The target is an integrase arm-type DNA-binding domain-containing protein from Halomonas: MSANNERRPLNQFNVRRLIDTEGWSEVWDTEVSGFHVRKTSKSASYRLSYRHPITHKRHTLTLGRADQIAFRDAKEAAAQTVSMLARQALSQQVEAVYNQCSATNQSS

The starting binder is a nanobody, numbered sequentially along its chain: EVQLVESGGGLVQTGDSLRLSCAASGSILVIIFMAWFRQAPGKQRELVARVSSSGTTYYADFAKVRFTISRDTAKQTVYLQMSSLRPEDTAVYYCAVKLNDKPYWGQGTQVTVSS

Predicted starting complex, target first:
């Protein structure tokens, strides 16, 4: 693994420059956690890395190719997914507390 | 694994309006486009309209004036407001989403426009 760990606020223009750059690279967005662009020799793709809120295992989703999806759409979809994941994690925490209370509720 | 639940279809008269709804559900979803397609008897399925995650819309020519697509991102729900319906709009209307570069389809809802 030779990830350069580069991070910057991604935008349409710096992604275009990345696509035009020789070789492979990954640039991670500083605004949407886990959102990044992965450039290979032939193509670039938008991706979202996240930790599953239940299993805690790390996953990476390919959102689509940069030549098929507008940057704005990819970043917005990533941001929406991050918000949904955070909401799901909170809901599981609340449900676990509720189930604990229900399990300890004693009928006398 | 995405499930699409469509509603709002039915039998209506020429000139009426209908609002179709489709809710996408499943575990973790990254949905770039939500779309409506339709298929009339003996014809190929055709795009009616689509809307992106940032709200950008596209309409087929026949839909541009009479139909409006919209999206509720929080509910992951897409709507198709159809007005001034004509018998030629009679078709099964399908909700579609694109997730991980794969299309997923709903079961379809029948819209029948009588003269």
């Amino acid at each position: 693994m030779s990830a350069n760990n580069e991070r910057r606020p991604l935008n349409q223009f710096n992604v275009r420059r990345l696509i035009d750059t020789e070789g492979w690279s990954e640039v991670w967005d500083t605004e949407v956690s886990g959102f990044h662009v992965r450039k290979t020799s032939k193509s670039a793709s938008y991706r979202l890395s996240y930790r599953h809120p239940i299993t805690h295992k790390r996953h990476t989703l390919t959102l689509g190719r940069a030549d098929q999806i507008a940057f704005r759409d990819a970043k917005e979809a990533a941001a929406q997914t991050v918000s949904m994941l955070a909401r799901q994690a909170l809901s599981q925490q609340v449900e676990a507390v509720y189930n604990q209370c229900s399990a300890t509720n004693q009928s006398s | 694994e995405v499930q699409l639940v469509e509603s709002g279809g039915g039998l209506v008269q020429t000139g009426d309006s209908l609002r179709l709804s489709c809710a996408a559900s499943g575990s973790i979803l990254v949905i770039i486009f939500m779309a409506w397609f339709r298929q009339a008897p003996g014809k190929q399925r055709e795009l009616v309209a689509r809307v992106s995650s940032s709200g950008t819309t596209y309409y087929a020519d026949f839909a541009k004036v009479r139909f409006t697509i919209s999206r509720d991102t929080a509910k992951q729900t897409v709507y198709l407001q159809m007005s001034s319906l004509r018998p030629e709009d009679t078709a099964v209307y399908y909700c579609a989403v694109k997730l991980n570069d794969k299309p997923y389809w709903g079961q379809g809802t029948q819209v029948t426009v009588s003269s």

All structures and binding effects described here are predictions from a model, and none is an experimental result.

What happens when the binder takes Ser53→Ile and Ser54→Thr in CDR2? Both serines hydrogen-bond to the target's Asp73 and lie against Glu76, while Ser53 also meets Ala77 and Gln80, and Ser54 meets Arg72. The mutant is predicted to bind far better and becomes the best design so far. Ile53 lies along the target helix from Asp73 to Gln80, and Thr54 hydrogen-bonds to Arg72 and Asp73. The larger side chains probably cover more of the helix while keeping a polar anchor, though neither can be credited alone.

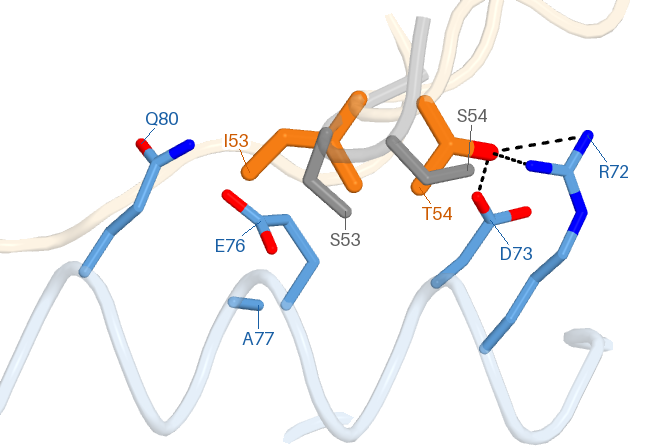
Ser53→Ile and Ser54→Thr, with old side chains in gray, new ones in orange, and target Arg72, Asp73, Glu76, Ala77 and Gln80 in blue. The close-ups each come from a single predicted structure, whose polar contacts are dashed; only those that persist from model to model count as bonds in the text.

Nearby, the binder's Thr56 only grazes target Arg72. What does Thr56→Ser do? Predicted binding is about the same, and threonine stays. Serine makes no lasting contact, suggesting that the lost methyl group contributes little.

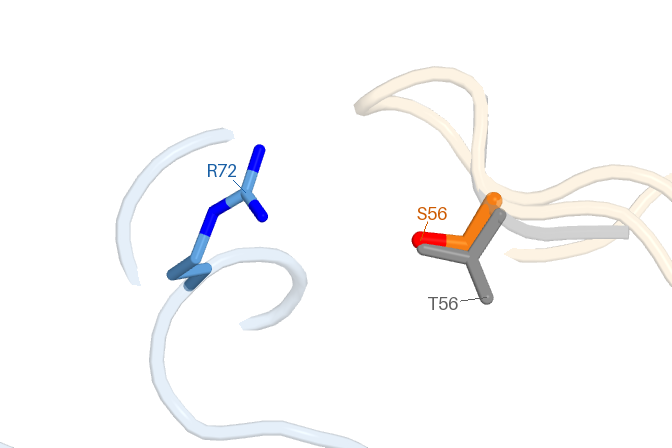
Thr56→Ser beside target Arg72.

How do Ile53→Tyr and Thr54→Gln fare, replacing the pair that covers target Arg72, Asp73, Glu76, Ala77 and Gln80? This mutant is predicted to bind far worse and is dropped. It cannot be placed reliably on the target, so its contacts are unknown. The longer side chains may not fit so close to the helix.

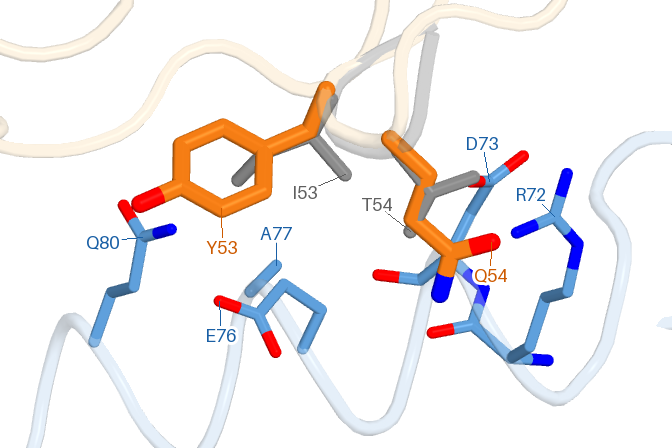
Ile53→Tyr and Thr54→Gln, laid onto the earlier design's pose, with target Arg72, Asp73, Glu76, Ala77 and Gln80.

In CDR1, Leu29 just brushes target Met84. What follows from Leu29→Asp? The mutant is predicted to bind worse, so leucine remains. Aspartate only skims target Leu61, and a charge is probably costly among these nonpolar side chains.

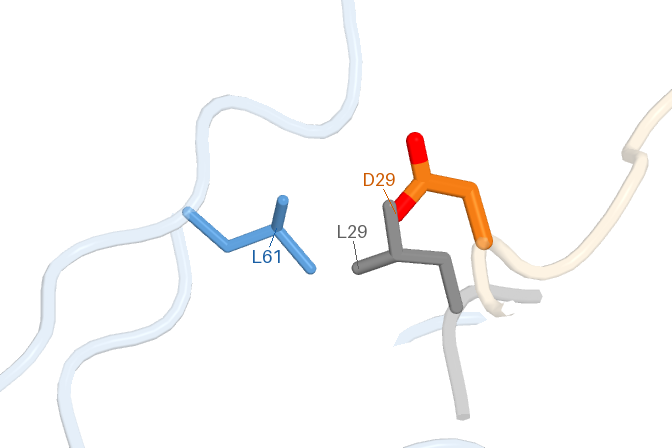
Leu29→Asp beside target Leu61.

What if the same leucine, with its light touch on target Met84, undergoes Leu29→Trp? Predicted binding is essentially unchanged, and the mutation is not kept. Tryptophan rests against target Leu61, Thr81 and Met84, but the binder's Val30 loses contact with Met84. The gain and loss may cancel.

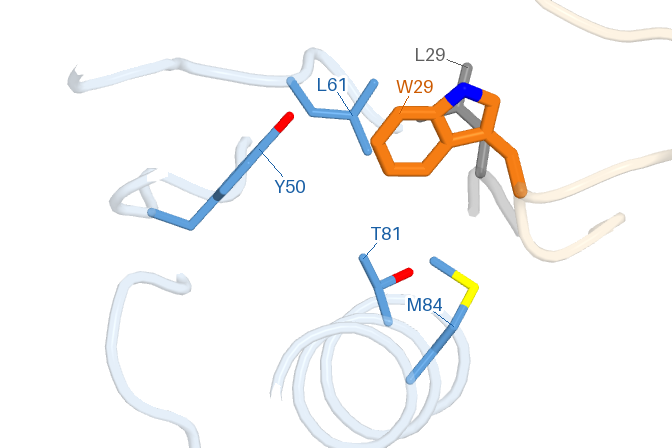
Leu29→Trp with target Tyr50, Leu61, Thr81 and Met84.

What about Leu29→Tyr together with Asn100→Ser? Leu29 brushes target Met84, and Asn100 in CDR3 grazes target Leu61 and Thr62. The mutant is predicted to bind about as well as the best design so far, which stands. Tyr29 leans on Leu61, Ser100 remains peripheral, and the binder's Val30 again loses Met84, so one contact seems to be traded for another.

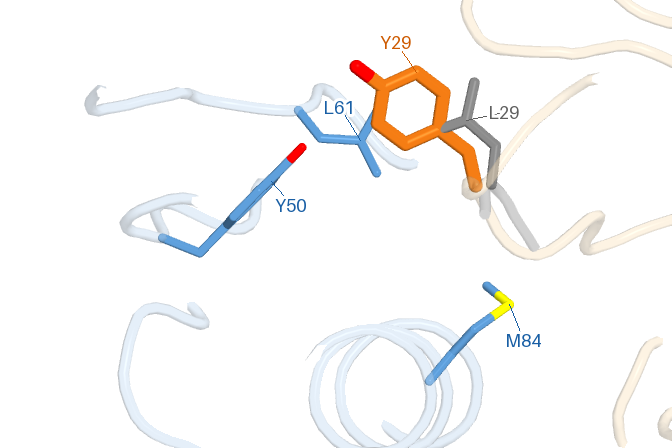
Leu29→Tyr with target Tyr50, Leu61 and Met84.

What is the effect of Leu29→Gly, which removes the side chain that brushes target Met84? The mutant is predicted to bind worse and is set aside. Glycine makes only faint contacts. The binder's Asn100 gains a hydrogen bond to the backbone of target Thr62, but Val30 loses target Ala77 and Ile53 loses target Gln80. A more flexible loop may seat the binder less snugly.

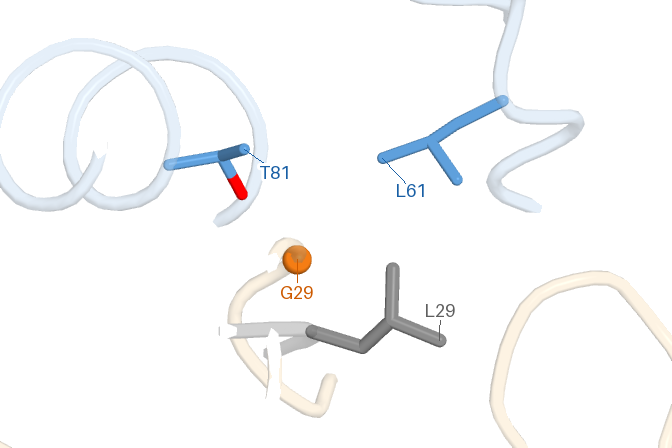
Leu29→Gly with target Leu61 and Thr81.

Also in CDR1, Ile28 rests on target Met84 and Gln88, and Val30 on target Ala77, Gln80, Thr81 and Met84. What do Ile28→Pro and Val30→Ala do together? This mutant is predicted to bind better and is now the best design so far. Pro28 only skims the target, while Ala30 keeps Ala77 and Gln80 and hydrogen-bonds through its backbone to Thr81. The binder's Leu29 now lies against target Leu61 and Thr81. Proline may stiffen the loop and alanine may let it approach more closely, but their effects cannot be separated.

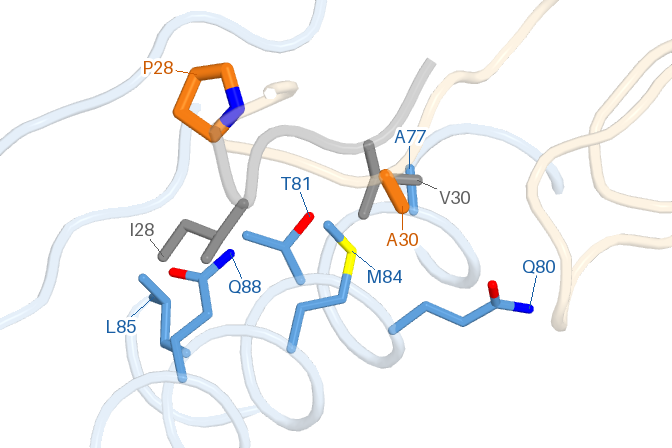
Ile28→Pro and Val30→Ala with target Ala77, Gln80, Thr81, Met84, Leu85 and Gln88.

The binder's Phe33 lightly touches target Gln68, Ile69 and Asp73. What comes of adding a hydroxyl with Phe33→Tyr? Predicted binding hardly moves, and phenylalanine stays. Tyrosine also reaches target Ala70, but all its contacts remain slight, presumably too slight to matter.

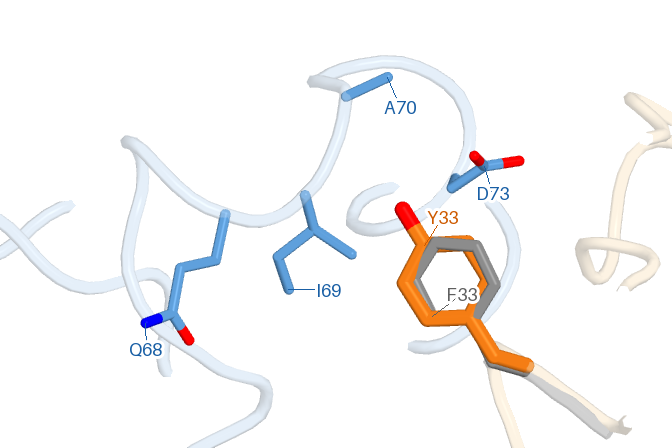
Phe33→Tyr with target Gln68, Ile69, Ala70 and Asp73.

How does the binder respond to Leu29→Glu and Ala30→Gly? Leu29 covers target Leu61 and Thr81, and Ala30 sits against target Ala77 and Gln80. The mutant is predicted to bind far worse and is discarded. Glu29 meets target Thr81 and Met84 and hydrogen-bonds to Gln88, but leaves Leu61. Gly30 retains only the backbone bond to Thr81. The new polar bond apparently cannot repay the packing lost at the two positions.

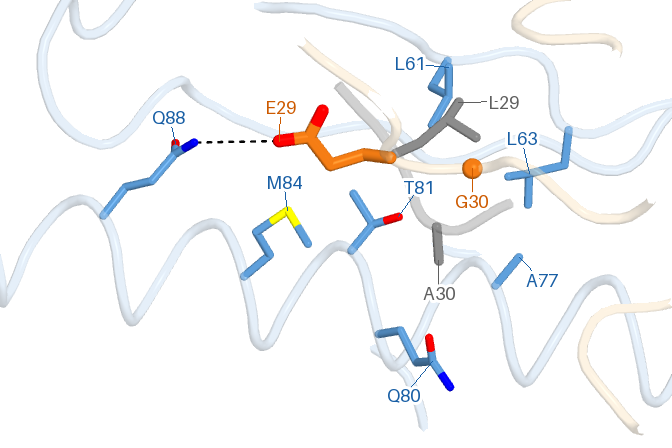
Leu29→Glu and Ala30→Gly with target Leu61, Leu63, Ala77, Gln80, Thr81, Met84 and Gln88.

What do Phe33→Trp and Ile53→Leu bring? Phe33 grazes target Gln68, Ile69 and Asp73, while Ile53 covers target Asp73, Glu76, Ala77 and Gln80. The mutant is predicted to bind worse, and neither mutation is kept. Trp33 brushes only Ile69, and Leu53 keeps much the same partners, meeting Asp73 through a backbone hydrogen bond. The binder's Pro28 gains target Leu85, but Ala30 loses Gln80. These small shifts do not clearly explain the result.

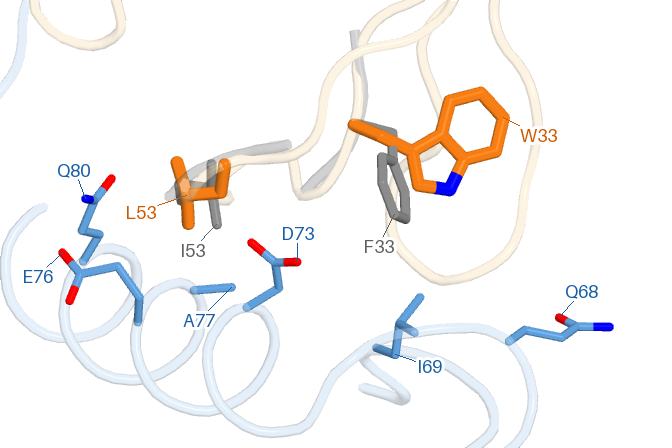
Phe33→Trp and Ile53→Leu with target Gln68, Ile69, Asp73, Glu76, Ala77 and Gln80.

The binder's Ala30 touches target Ala77 and Gln80 and bonds through its backbone to Thr81. What does Ala30→Tyr do? The mutant is predicted to bind worse, so alanine stays. Tyrosine keeps that bond and reaches target Met84, but leaves Ala77, and the binder's Ile53 loses Gln80. The ring is probably too large for the spot that the methyl group fills.

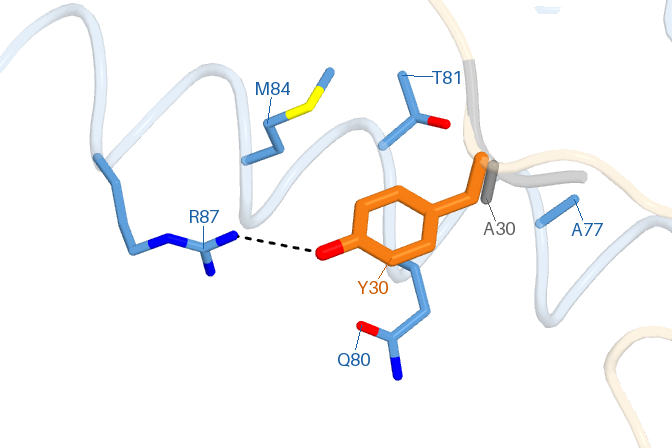
Ala30→Tyr with target Ala77, Gln80, Thr81, Met84 and Arg87.

What happens with Leu29→His and Ile32→Glu? Leu29 lies on target Leu61 and Thr81, and Ile32 on target Leu63, Ile69 and Ala77. Predicted to bind far worse, the mutant is dropped. No dependable bound arrangement emerges. Polar groups facing this largely nonpolar surface are a plausible cause, though either mutation could be responsible.

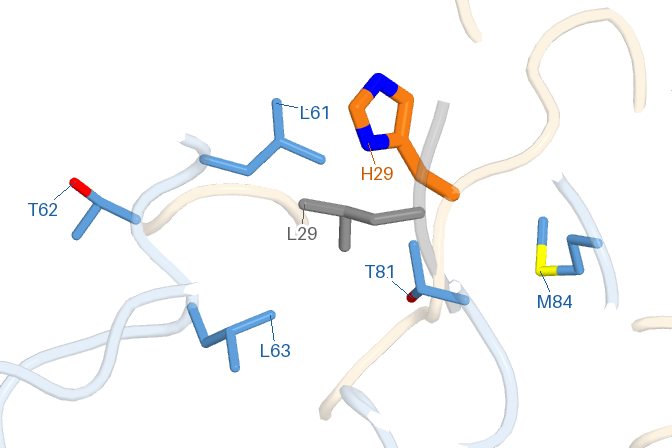
Leu29→His, laid onto the earlier design's pose, with target Leu61, Thr62, Leu63, Thr81 and Met84.

Ser52 in CDR2 hydrogen-bonds to target Asp73, and Lys98 in CDR3 just reaches target Gln68. How do Ser52→Ala and Lys98→Asn fare? The mutant is predicted to bind far worse and is not carried forward. Its position on the target is uncertain. Losing the hydroxyl that bonds to Asp73 is the likelier cause, but the lysine may also matter.

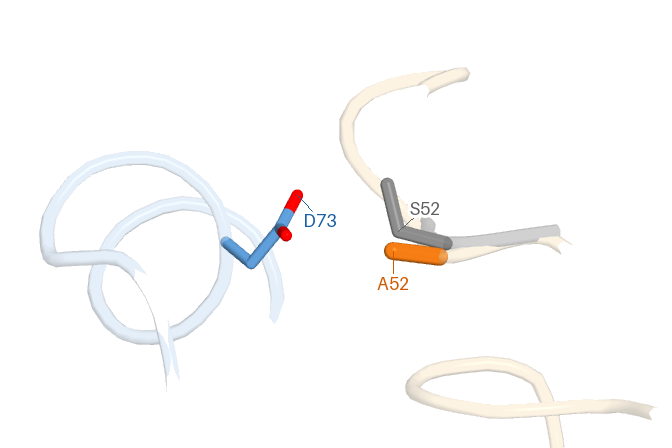
Ser52→Ala, laid onto the earlier design's pose, with target Asp73.

What about Ala30→His with Asn100→Leu? Ala30 sits against target Ala77 and Gln80, and Asn100 skims target Leu61 and Thr62. This mutant is predicted to bind worse and is set aside. Like tyrosine, His30 keeps the backbone bond to target Thr81 and trades Ala77 for Met84. Leu100 only brushes Thr62, and the binder's framework Thr73 picks up Gln80. Bulk at position 30 is again suspect, although this pair does not isolate it.

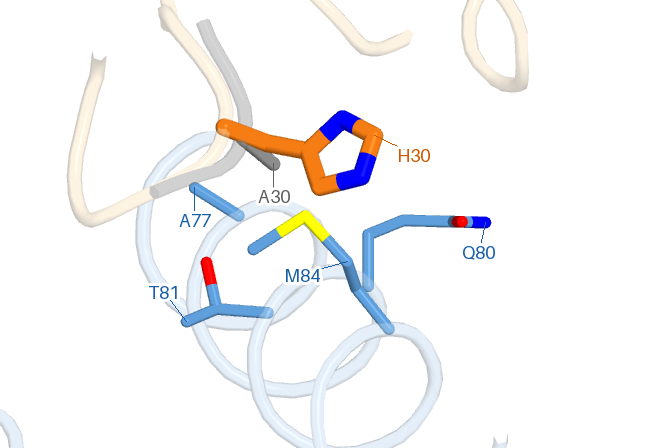
Ala30→His with target Ala77, Gln80, Thr81 and Met84.

What does Ser52→Asn do alone, swapping the hydroxyl that bonds to target Asp73 for an amide? The mutant is predicted to bind far worse, and serine stays. The model finds no trustworthy placement for it. Since asparagine can also donate hydrogen bonds, the site probably depends on serine's small size and short reach.

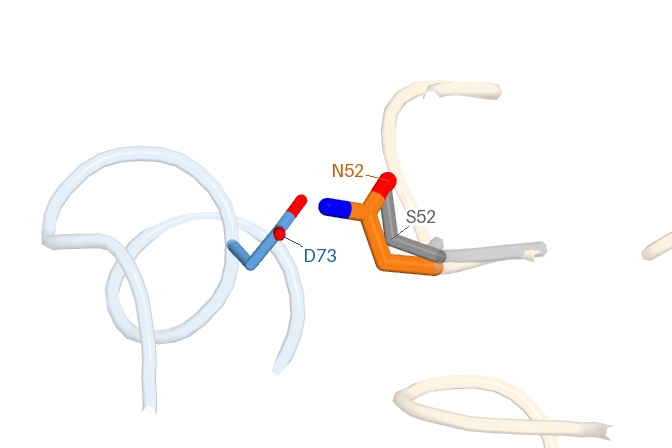
Ser52→Asn, laid onto the earlier design's pose, with target Asp73.

The binder's Thr54 rests against target Arg72, Asp73 and Glu76, bonding to Asp73 through both side chain and backbone. What follows from Thr54→Asn? The mutant is predicted to bind worse, so threonine remains. Asparagine hydrogen-bonds to Asp73 and the backbone of Arg72, but its own backbone bond is gone and it nestles only against Glu76. Threonine's compact branch seems better at combining bonding with close packing.

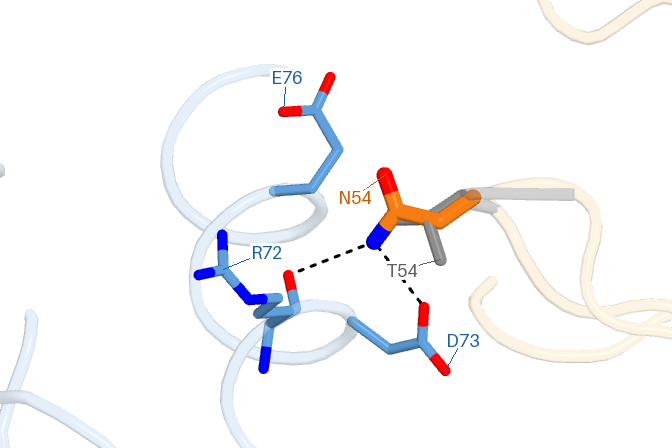
Thr54→Asn with target Arg72, Asp73 and Glu76.

What does Leu29→Phe do, where leucine lies against target Leu61 and Thr81? The mutant is predicted to bind better and becomes the best design so far. Phenylalanine keeps both contacts and adds target Tyr50, probably filling this nonpolar patch more fully. Tryptophan and tyrosine bring no predicted gain in the loop that still carries Ile28 and Val30, so either the particular ring or its surroundings could make the difference.

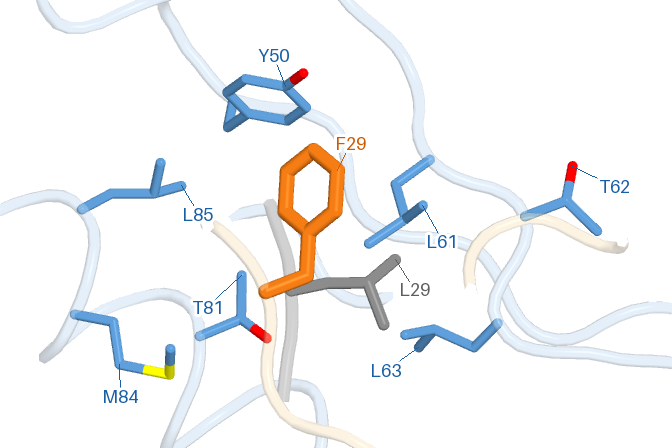
Leu29→Phe with target Tyr50, Leu61, Thr62, Leu63, Thr81, Met84 and Leu85.

The best design overall carries Ile28→Pro, Leu29→Phe, Val30→Ala, Ser53→Ile and Ser54→Thr. It is predicted to bind far better than the starting nanobody, with a confidently modelled interface.

Its sequence is: EVQLVESGGGLVQTGDSLRLSCAASGSPFAIIFMAWFRQAPGKQRELVARVSITGTTYYADFAKVRFTISRDTAKQTVYLQMSSLRPEDTAVYYCAVKLNDKPYWGQGTQVTVSS

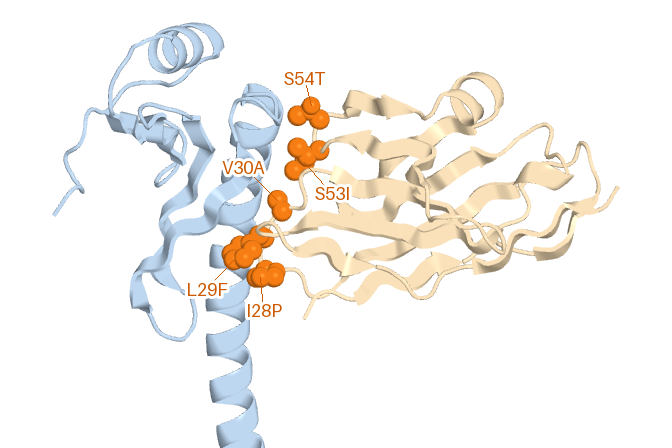
The whole final complex, with the target in pale blue, the binder in pale orange, and side chains that differ from the start as orange spheres.

Against this target, the predictions favor a nonpolar CDR1 and a CDR2 anchored on the target's Asp73. In CDR1, they favor phenylalanine at 29 against target Tyr50, Leu61 and Thr81, and isoleucine at 32 against target Leu63, Ile69 and Ala77. A small alanine at 30, introduced together with Pro28, fits beside Ala77 while its backbone bonds to Thr81. In CDR2, they favor the short hydroxyl side chains of Ser52 and Thr54 for bonding to Asp73, with the branched, nonpolar Ile53 along the helix. CDR3 adds only Asn100 against target Leu61.

The predictions argue against acidic residues or glycine at binder position 29, rings at 30, and longer amides at 52 or 54. With less certainty, because the mutations come in pairs, they also disfavor glycine at 30, a charge at 32, a large ring at 53 and removal of the hydroxyl at 52.